# Mutational analysis of an antibody Fv designed against a cubilin CUB domain

The target was a CUB domain of human cubilin, an endocytic receptor. The site combined strands bearing aromatic and charged side chains with largely polar loops.

Target sequence: CGESLSGINGSFSYRSPDVGYVHDVNCFWVIKTEMGKVLRITFTFFRLESMDNCPHEFLQVYDGDSSSAFQLGRFCGSSLPHELLSSDNALYFHLYSEHLRNGRGFTVRWETQ

Starting Fv: VH: QVQLQQSGPGLVKPSGTLSLTCAVSGASVSDIGIWSWVRQSPGRGLEWIGGIFHGESTNYSPSLKSRVTMSVDQPKNQFSLHLTSVTAADTAVYYCARFKRRRPYWGQGTLVTVSS VL: DIQLTQSPSSLSVSVGDRVTITCRASQAIGDYLAWYQQKPGKAPKLLLYAADILQSGVPSRFSGSGSGTDFTLTISSLQPEDFATYYCQHYSSTYFFGGGTKVEIK

Predicted starting complex, target first:
Amino acid sequence: CGESLSGINGSFSYRSPDVGYVHDVNCFWVIKTEMGKVLRITFTFFRLESMDNCPHEFLQVYDGDSSSAFQLGRFCGSSLPHELLSSDNALYFHLYSEHLRNGRGFTVRWETQ
Amino acid sequence: QVQLQQSGPGLVKPSGTLSLTCAVSGASVSDIGIWSWVRQSPGRGLEWIGGIFHGESTNYSPSLKSRVTMSVDQPKNQFSLHLTSVTAADTAVYYCARFKRRRPYWGQGTLVTVSS
Amino acid sequence: DIQLTQSPSSLSVSVGDRVTITCRASQAIGDYLAWYQQKPGKAPKLLLYAADILQSGVPSRFSGSGSGTDFTLTISSLQPEDFATYYCQHYSSTYFFGGGTKVEIK
Repeated sequence: CGESLSGINGSFSYRSPDVGYVHDVNCFWVIKTEMGKVLRITFTFFRLESMDNCPHEFLQVYDGDSSSAFQLGRFCGSSLPHELLSSDNALYFHLYSEHLRNGRGFTVRWETQ
Repeated sequence: QVQLQQSGPGLVKPSGTLSLTCAVSGASVSDIGIWSWVRQSPGRGLEWIGGIFHGESTNYSPSLKSRVTMSVDQPKNQFSLHLTSVTAADTAVYYCARFKRRRPYWGQGTLVTVSS
Repeated sequence: DIQLTQSPSSLSVSVGDRVTITCRASQAIGDYLAWYQQKPGKAPKLLLYAADILQSGVPSRFSGSGSGTDFTLTISSLQPEDFATYYCQHYSSTYFFGGGTKVEIK
């Protein structure tokens, strides 16, 4: 699960299975835009397990094209994460869940600046 | 396969600092996980001391927070516990552990005795 | 802070007995509760998570129930290898344990 995405703008989403649950989810997305430009992202849907510090289920966003990049934030719960801005031309996303129940997911839109 | 190997002195003088290190193999200490220390004394059961959450932040048990520090040595793939101003009440078997909801891993345990 | 109270603190039982151990949380914790078994000189072993889900490799004689504040671990027919101390644990931003229940041979 996950994918590599490129372009001036776009969107991607993830939705858990309709029924039951899935163990040990690790999904990865990378967005790249034109060299010399930056990405602005917003969330239009977000629902993950609600727990302080997001210990078991989260979306982690990195300011770069891999998980070795600077961590912009770790998000869980049902409130939309705030708008994020990259420092360069890429963002990397990691969905982690030990026990992903139905009704979970998120939608990200991006645009180039 | 994740393995946790503990090291450190088993004897610490009162008012000194208890220092233990946990070497990790089969995973990176910067990987997802709750890299924790737990202790167990004869008159007290298992006591979670604190943990490093996903290589990012620390949270400590309120009863020990003023005396405890945890850190990561990423080049050596290790994480460490420092507990200051120890007394006889800190004598216990200390475990390092990586917690997840499923498949926790535990170190072998180290008996640390606080004695003159 | 969530406090977990286990009862009883110890049990004296025979092989074949049905064993029931309870864990009570100071406030509702949903199903974010695990059960561990610990034998002398060994690190604890995970038995159940999410209150009632068996960890891989754990015998089916172990079962769990409960949600919210009241949780139960049951051993349907105690075996010789089940003499141990059992702990509940709430897992969240902290990983606090209950006080333990020692299951001893009668």

All structures and binding effects were computed rather than measured, and may be mistaken. Numbering is sequential along each chain; antibody residues are marked heavy or light, and all others belong to the target. Each variant was built on and compared with the reference, the best design up to that point.

## 1. Heavy P104S

The heavy P104S mutation was predicted to preserve affinity. Neither proline nor serine made a lasting target contact at this CDR-H3 position, and the starting design remained the reference.

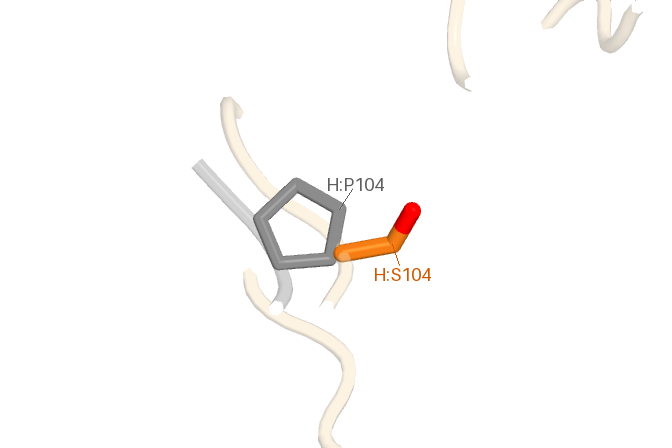
Heavy P104S, with the old side chain gray and the new orange; target residues, blue in close-ups, are too distant to appear. Only one of the repeated predictions is pictured each time, with dashes for its possible hydrogen bonds; the text goes by what most predictions agree on, which may be fewer bonds.

## 2. Light S93D

The predicted effect of light S93D on binding was an improvement. In CDR-L3, serine had rested against target Asp52, whereas aspartate hydrogen-bonded to Asn53. The new polar contact may have outweighed repulsion from Asp52. The mutation was carried forward.

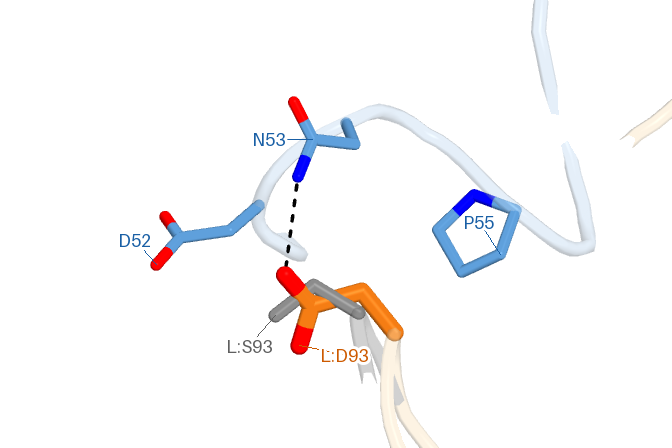
Light S93D with target Asp52, Asn53 and Pro55.

## 3. Light I53L + Y91V

Carrying light I53L + Y91V, the binder was essentially unchanged in modelled binding. The CDR-L2 leucine packed against target Tyr21, which isoleucine had only grazed, and the CDR-L3 valine retained tyrosine's contact with His56. Added packing at Pro55 and His23 may have offset contacts lost by heavy Arg101, including its salt bridge to Glu49. Neither mutation was kept.

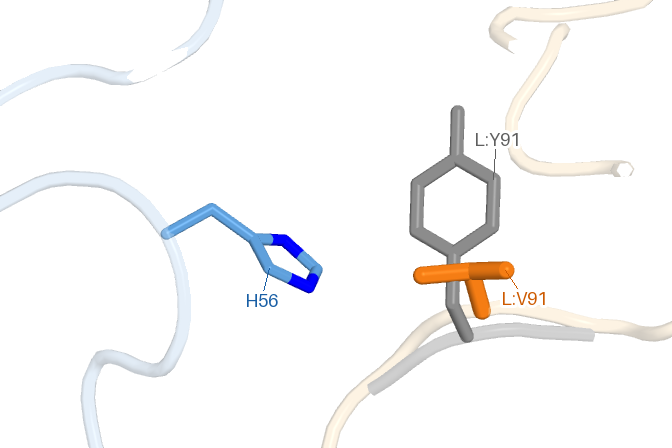
Light Y91V with target His56.

## 4. Heavy R101I + light I53D

Heavy R101I + light I53D was expected to strengthen the complex greatly. In CDR-H3, isoleucine gave up arginine's salt bridge to target Glu49, hydrogen bond to His56 and contact with His99. It still packed against His56 and Glu98 and kept the backbone hydrogen bond to Glu98, suggesting that a compact nonpolar side chain suited this spot. Light Asp53 added a hydrogen bond to Tyr21, and the heavy chain gained contacts from Asn53 to Pro55, although light Asp93 lost its bond to Asn53. Both mutations entered the reference, their separate contributions unresolved by this comparison.

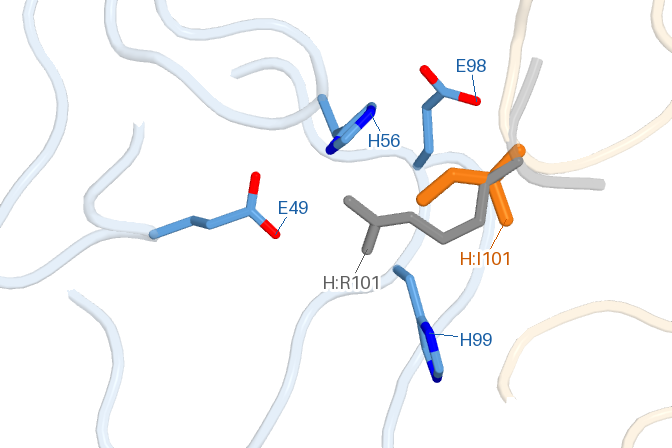
Heavy R101I with target Glu49, His56, Glu98 and His99.

## 5. Heavy I32M + F53N

Heavy I32M + F53N left the Fv binding less tightly, according to the prediction. Methionine preserved the CDR-H1 contacts with target Phe58 and Tyr96. In CDR-H2, asparagine exchanged phenylalanine's packing against Asn53 and Pro55 for a hydrogen bond to the Asn53 backbone. Heavy Ile34 and heavy His54 also left Pro55, so poorer coverage of that proline was a plausible cause.

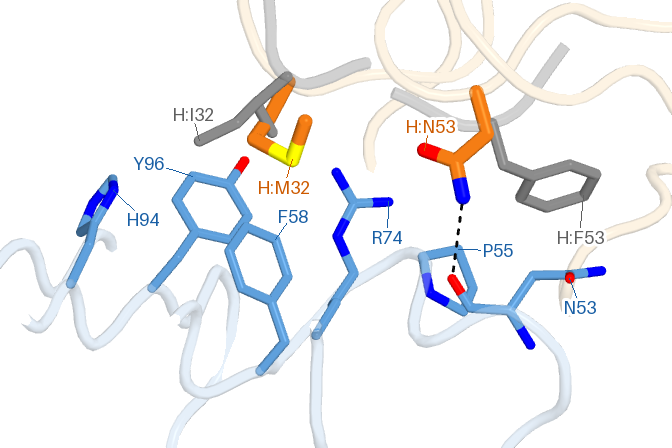
Heavy I32M + F53N with target Asn53, Pro55, Phe58 and Tyr96.

## 6. Heavy F53K + K100N

The heavy F53K + K100N mutations severely compromised predicted affinity. Phenylalanine had covered target Asn53 and Pro55, and the CDR-H3 lysine had lain against Glu98. The variant could not be placed reliably on the target, leaving no new contacts to interpret.

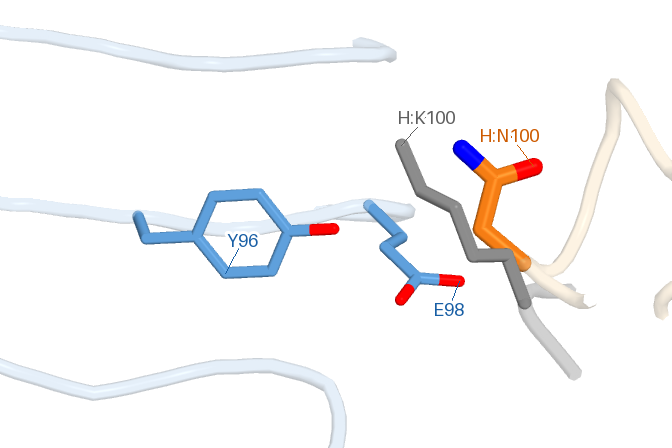
Heavy K100N with target Tyr96 and Glu98.

## 7. Light D53E + Y91F

The computed effect of light D53E + Y91F on binding was a reduction. The longer glutamate lost aspartate's hydrogen bond to target Tyr21, and light Tyr49 lost its bond to His23. Phenylalanine still met His56, but without tyrosine's hydroxyl. Either mutation could have been responsible.

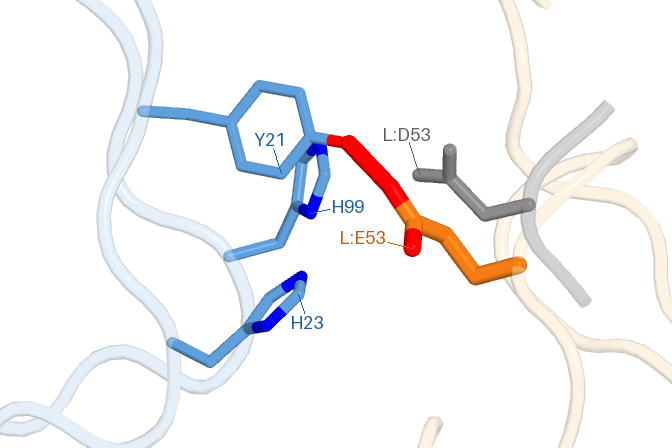
Light D53E with target Tyr21, His23 and His99.

## 8. Heavy I34T

With heavy I34T, the binder was improved in predicted binding. The smaller, more polar threonine in CDR-H1 only brushed target Pro55, where isoleucine had packed. Heavy Arg103 gained a salt bridge to Asp24, while heavy His54 lost a hydrogen bond to the Pro55 backbone. These shifts did not clearly explain the gain. The variant became the reference.

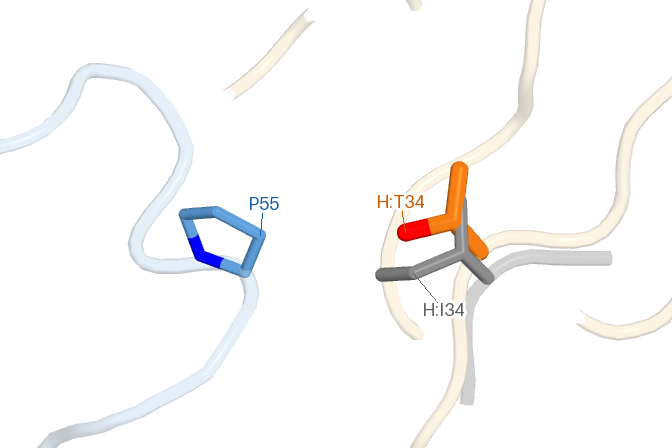
Heavy I34T with target Pro55.

## 9. Light Y32N + Y95T

Light Y32N + Y95T was expected to weaken the complex. The CDR-L1 tyrosine had hydrogen-bonded to target Glu49 and packed against it and Met51; asparagine bonded to target Arg101 instead. In CDR-L3, threonine lost the hydrogen bond to His56. The shorter side chains apparently lacked the tyrosines' reach.

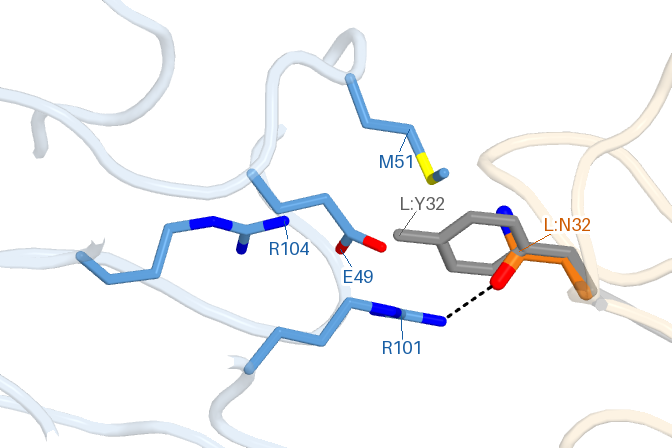
Light Y32N with target Glu49, Met51 and Arg101.

## 10. Heavy I32Y + light D31E

Heavy I32Y + light D31E gave looser binding in the model. Tyrosine retained the contacts with target Phe58 and Tyr96, reached His94 and hydrogen-bonded to Tyr62. The CDR-L1 glutamate, like aspartate, paired with target Arg101. The contacts therefore left the decline unexplained.

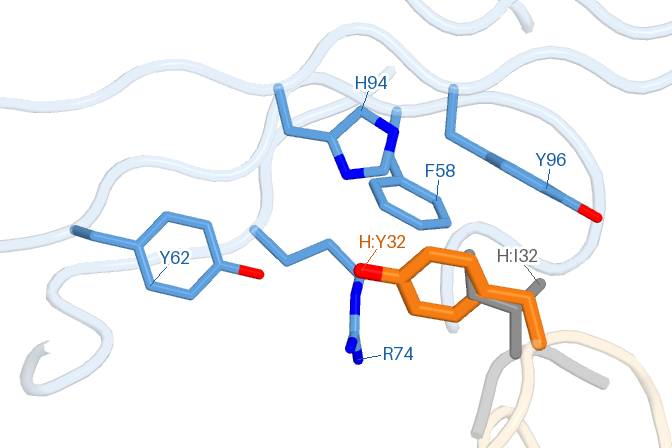
Heavy I32Y with target Phe58, Tyr62, His94 and Tyr96.

## 11. Heavy R103N

The heavy R103N mutation largely spared predicted affinity. It removed a CDR-H3 salt bridge to target Asp24, perhaps at little cost because heavy Arg102 engaged the same carboxylate. The reference kept arginine.

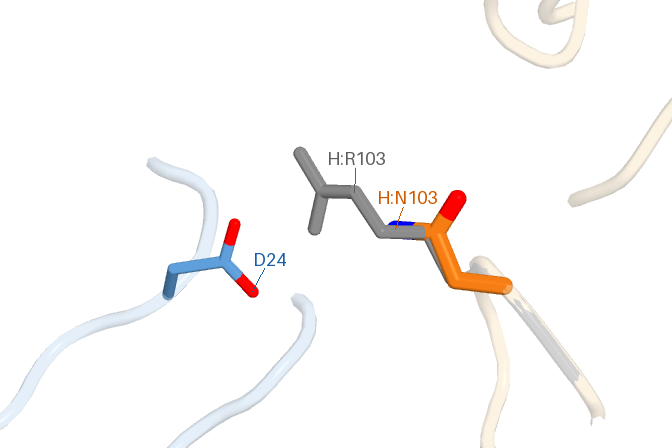
Heavy R103N with target Asp24.

## 12. Light Y91F + S92L

The predicted effect of light Y91F + S92L on binding was a large reduction. Phenylalanine made a backbone hydrogen bond to target His56 in place of tyrosine's packing, while leucine, like serine, lay against Met51. Added bulk and the loss of two hydroxyls may have disturbed CDR-L3, but the contacts hardly accounted for so large a loss.

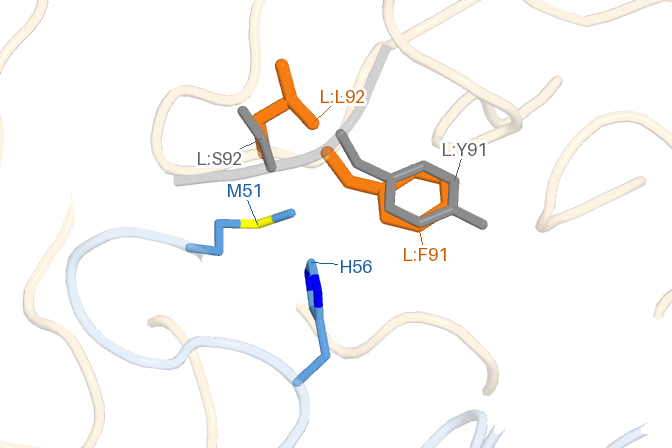
Light Y91F + S92L with target Met51 and His56.

## 13. Heavy F53W + H54F

Carrying heavy F53W + H54F, the binder was impaired in modelled binding. Both positions lost their packing against target Pro55. Phenylalanine still touched Phe58 and Arg74 but could not reproduce histidine's hydrogen bond to the Cys54 backbone. The salt bridge from heavy Glu56 to Arg74 also disappeared, suggesting that the larger rings together unsettled CDR-H2.

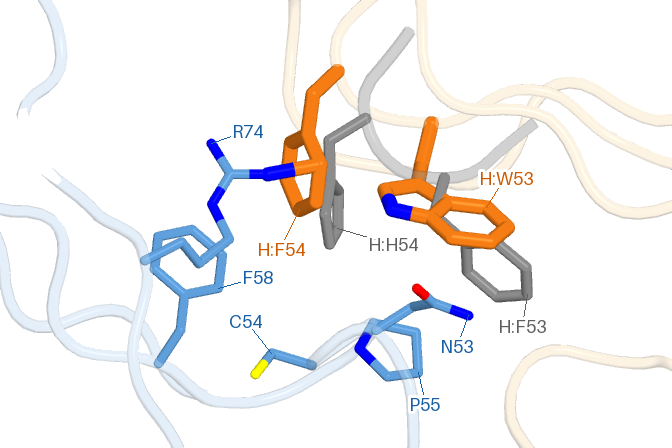
Heavy F53W + H54F with target Asn53, Cys54, Pro55, Phe58 and Arg74.

## 14. Heavy I101R

Heavy I101R was expected to weaken the complex greatly. Arginine recovered its salt bridge to target Glu49 but lacked isoleucine's packing against His56, and light Tyr49 lost its hydrogen bond to His23. This reversion isolated the value of isoleucine. The salt bridge possibly failed to repay the cost of stripping water from a charged group.

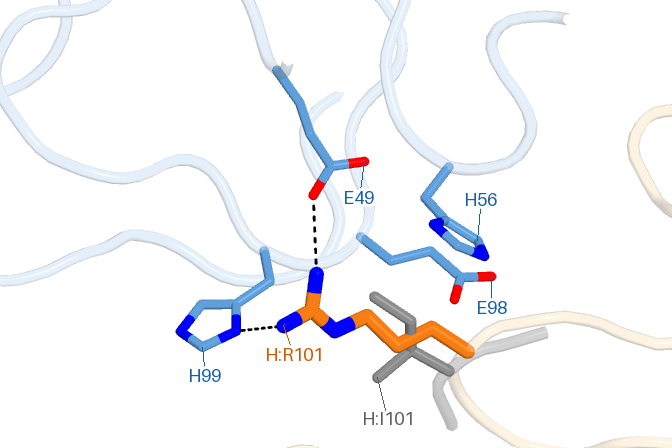
Heavy I101R with target Glu49, His56, Glu98 and His99.

## 15. Light D93N

Light D93N left the Fv binding about as tightly in the prediction. Asparagine stayed against target Asp52, removed the like-charge pairing and hydrogen-bonded to Asn53. Charge thus seemed to matter less here than the size and polarity shared by the two residues. Aspartate was retained.

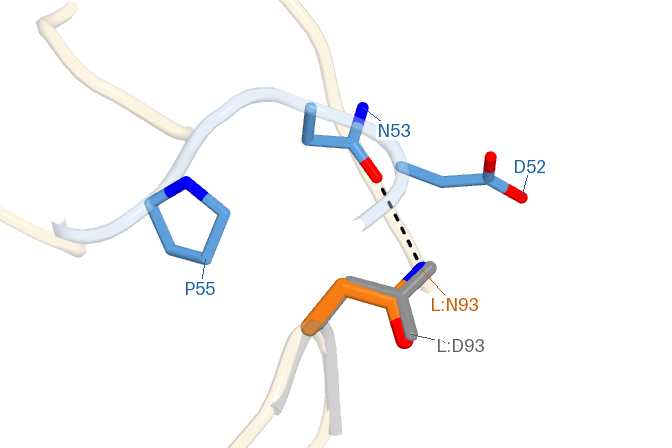
Light D93N with target Asp52, Asn53 and Pro55.

## 16. Heavy I101H

The heavy I101H mutation lowered computed affinity. Histidine added a hydrogen bond to the backbone of target Glu98 and packed against His99 instead of His56. Heavy Lys100 lost contact with Glu98, and light Tyr49 again lost its bond to His23. As with arginine, polar contacts appeared a poor substitute for isoleucine's nonpolar fit.

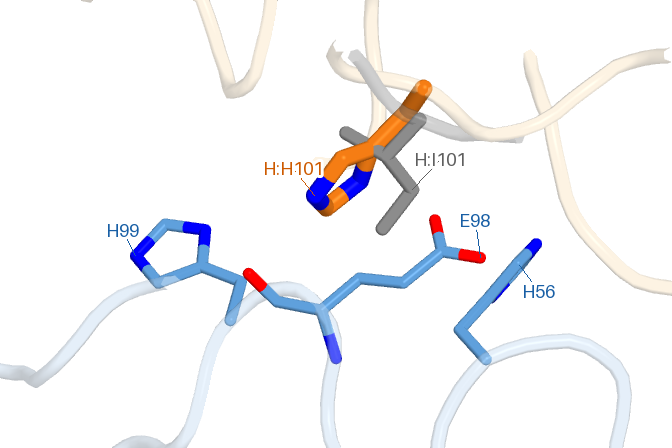
Heavy I101H with target His56, Glu98 and His99.

## 17. Heavy N59Y

The effect of heavy N59Y, judged against the reference, was a reduction in predicted binding. The CDR-H2 asparagine had only skimmed target Asn53, and tyrosine made no persistent contact. So small a difference offered no clear explanation.

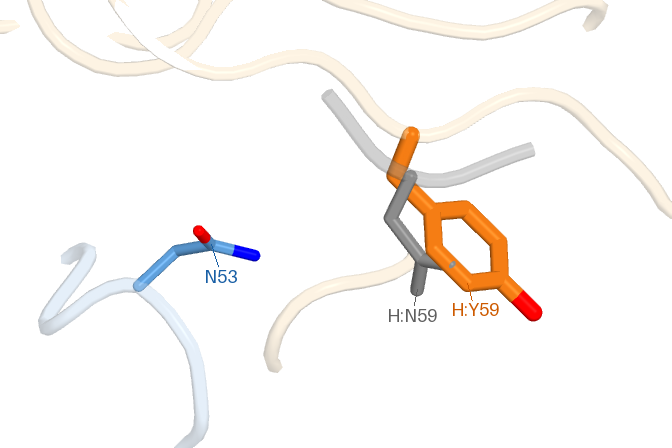
Heavy N59Y with target Asn53.

## 18. Light Y32Q + S92R

With light Y32Q + S92R, the binder was impaired in computed binding. Glutamine kept the hydrogen bond to target Glu49, while arginine formed a salt bridge with Glu49 and bonded to the Ser50 backbone. However, both positions left Met51, and light Tyr91 no longer packed against His56. The lost packing may have outweighed the polar gains.

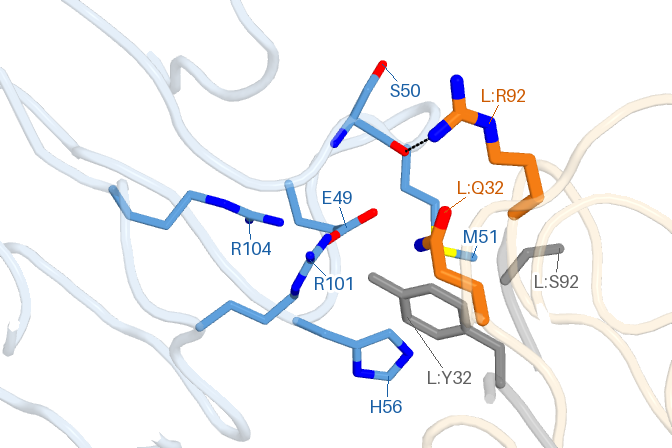
Light Y32Q + S92R with target Glu49, Ser50, Met51 and His56.

## Final design and site preferences

The best design was variant 8, which carried heavy I34T + R101I and light I53D + S93D and was predicted to bind far better than the starting Fv.

Final Fv: VH: QVQLQQSGPGLVKPSGTLSLTCAVSGASVSDIGTWSWVRQSPGRGLEWIGGIFHGESTNYSPSLKSRVTMSVDQPKNQFSLHLTSVTAADTAVYYCARFKIRRPYWGQGTLVTVSS VL: DIQLTQSPSSLSVSVGDRVTITCRASQAIGDYLAWYQQKPGKAPKLLLYAADDLQSGVPSRFSGSGSGTDFTLTISSLQPEDFATYYCQHYSDTYFFGGGTKVEIK

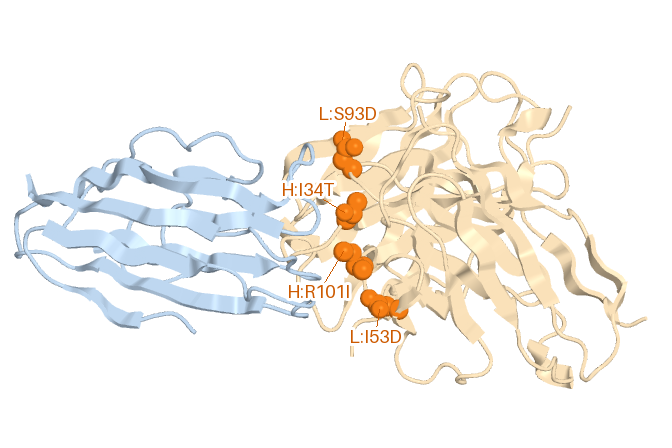
The final complex, with the target pale blue, the binder pale orange and the mutated side chains as orange spheres.

The predictions most clearly favored a compact nonpolar residue at heavy 101, where isoleucine packed against target His56 and Glu98 and outperformed arginine and histidine. They also preferred threonine at heavy 34 and aspartate or asparagine at light 93. Light Asp53 was supported only in combination.

The remaining modelled interface rested on heavy Ile32 against target Phe58 and Tyr96, heavy Phe53 and heavy His54 around Pro55, and tyrosines at light 32, 91 and 95 around Glu49, Met51 and His56, beside the small light Ser92. Heavy Glu56, heavy Arg102 and light Asp31 complemented the charges of target Arg74, Asp24 and Arg101, respectively. Heavy 103 and 104 tolerated small polar replacements.

The predictions disfavored tyrosine at heavy 59 and, on evidence from paired mutations only, bulk at light 92, shorter polar residues at light 32, and replacement of the CDR-H2 rings. Overall, they favored preserving close packing around target Met51, Pro55 and His56 over trading it for extra hydrogen bonds or salt bridges.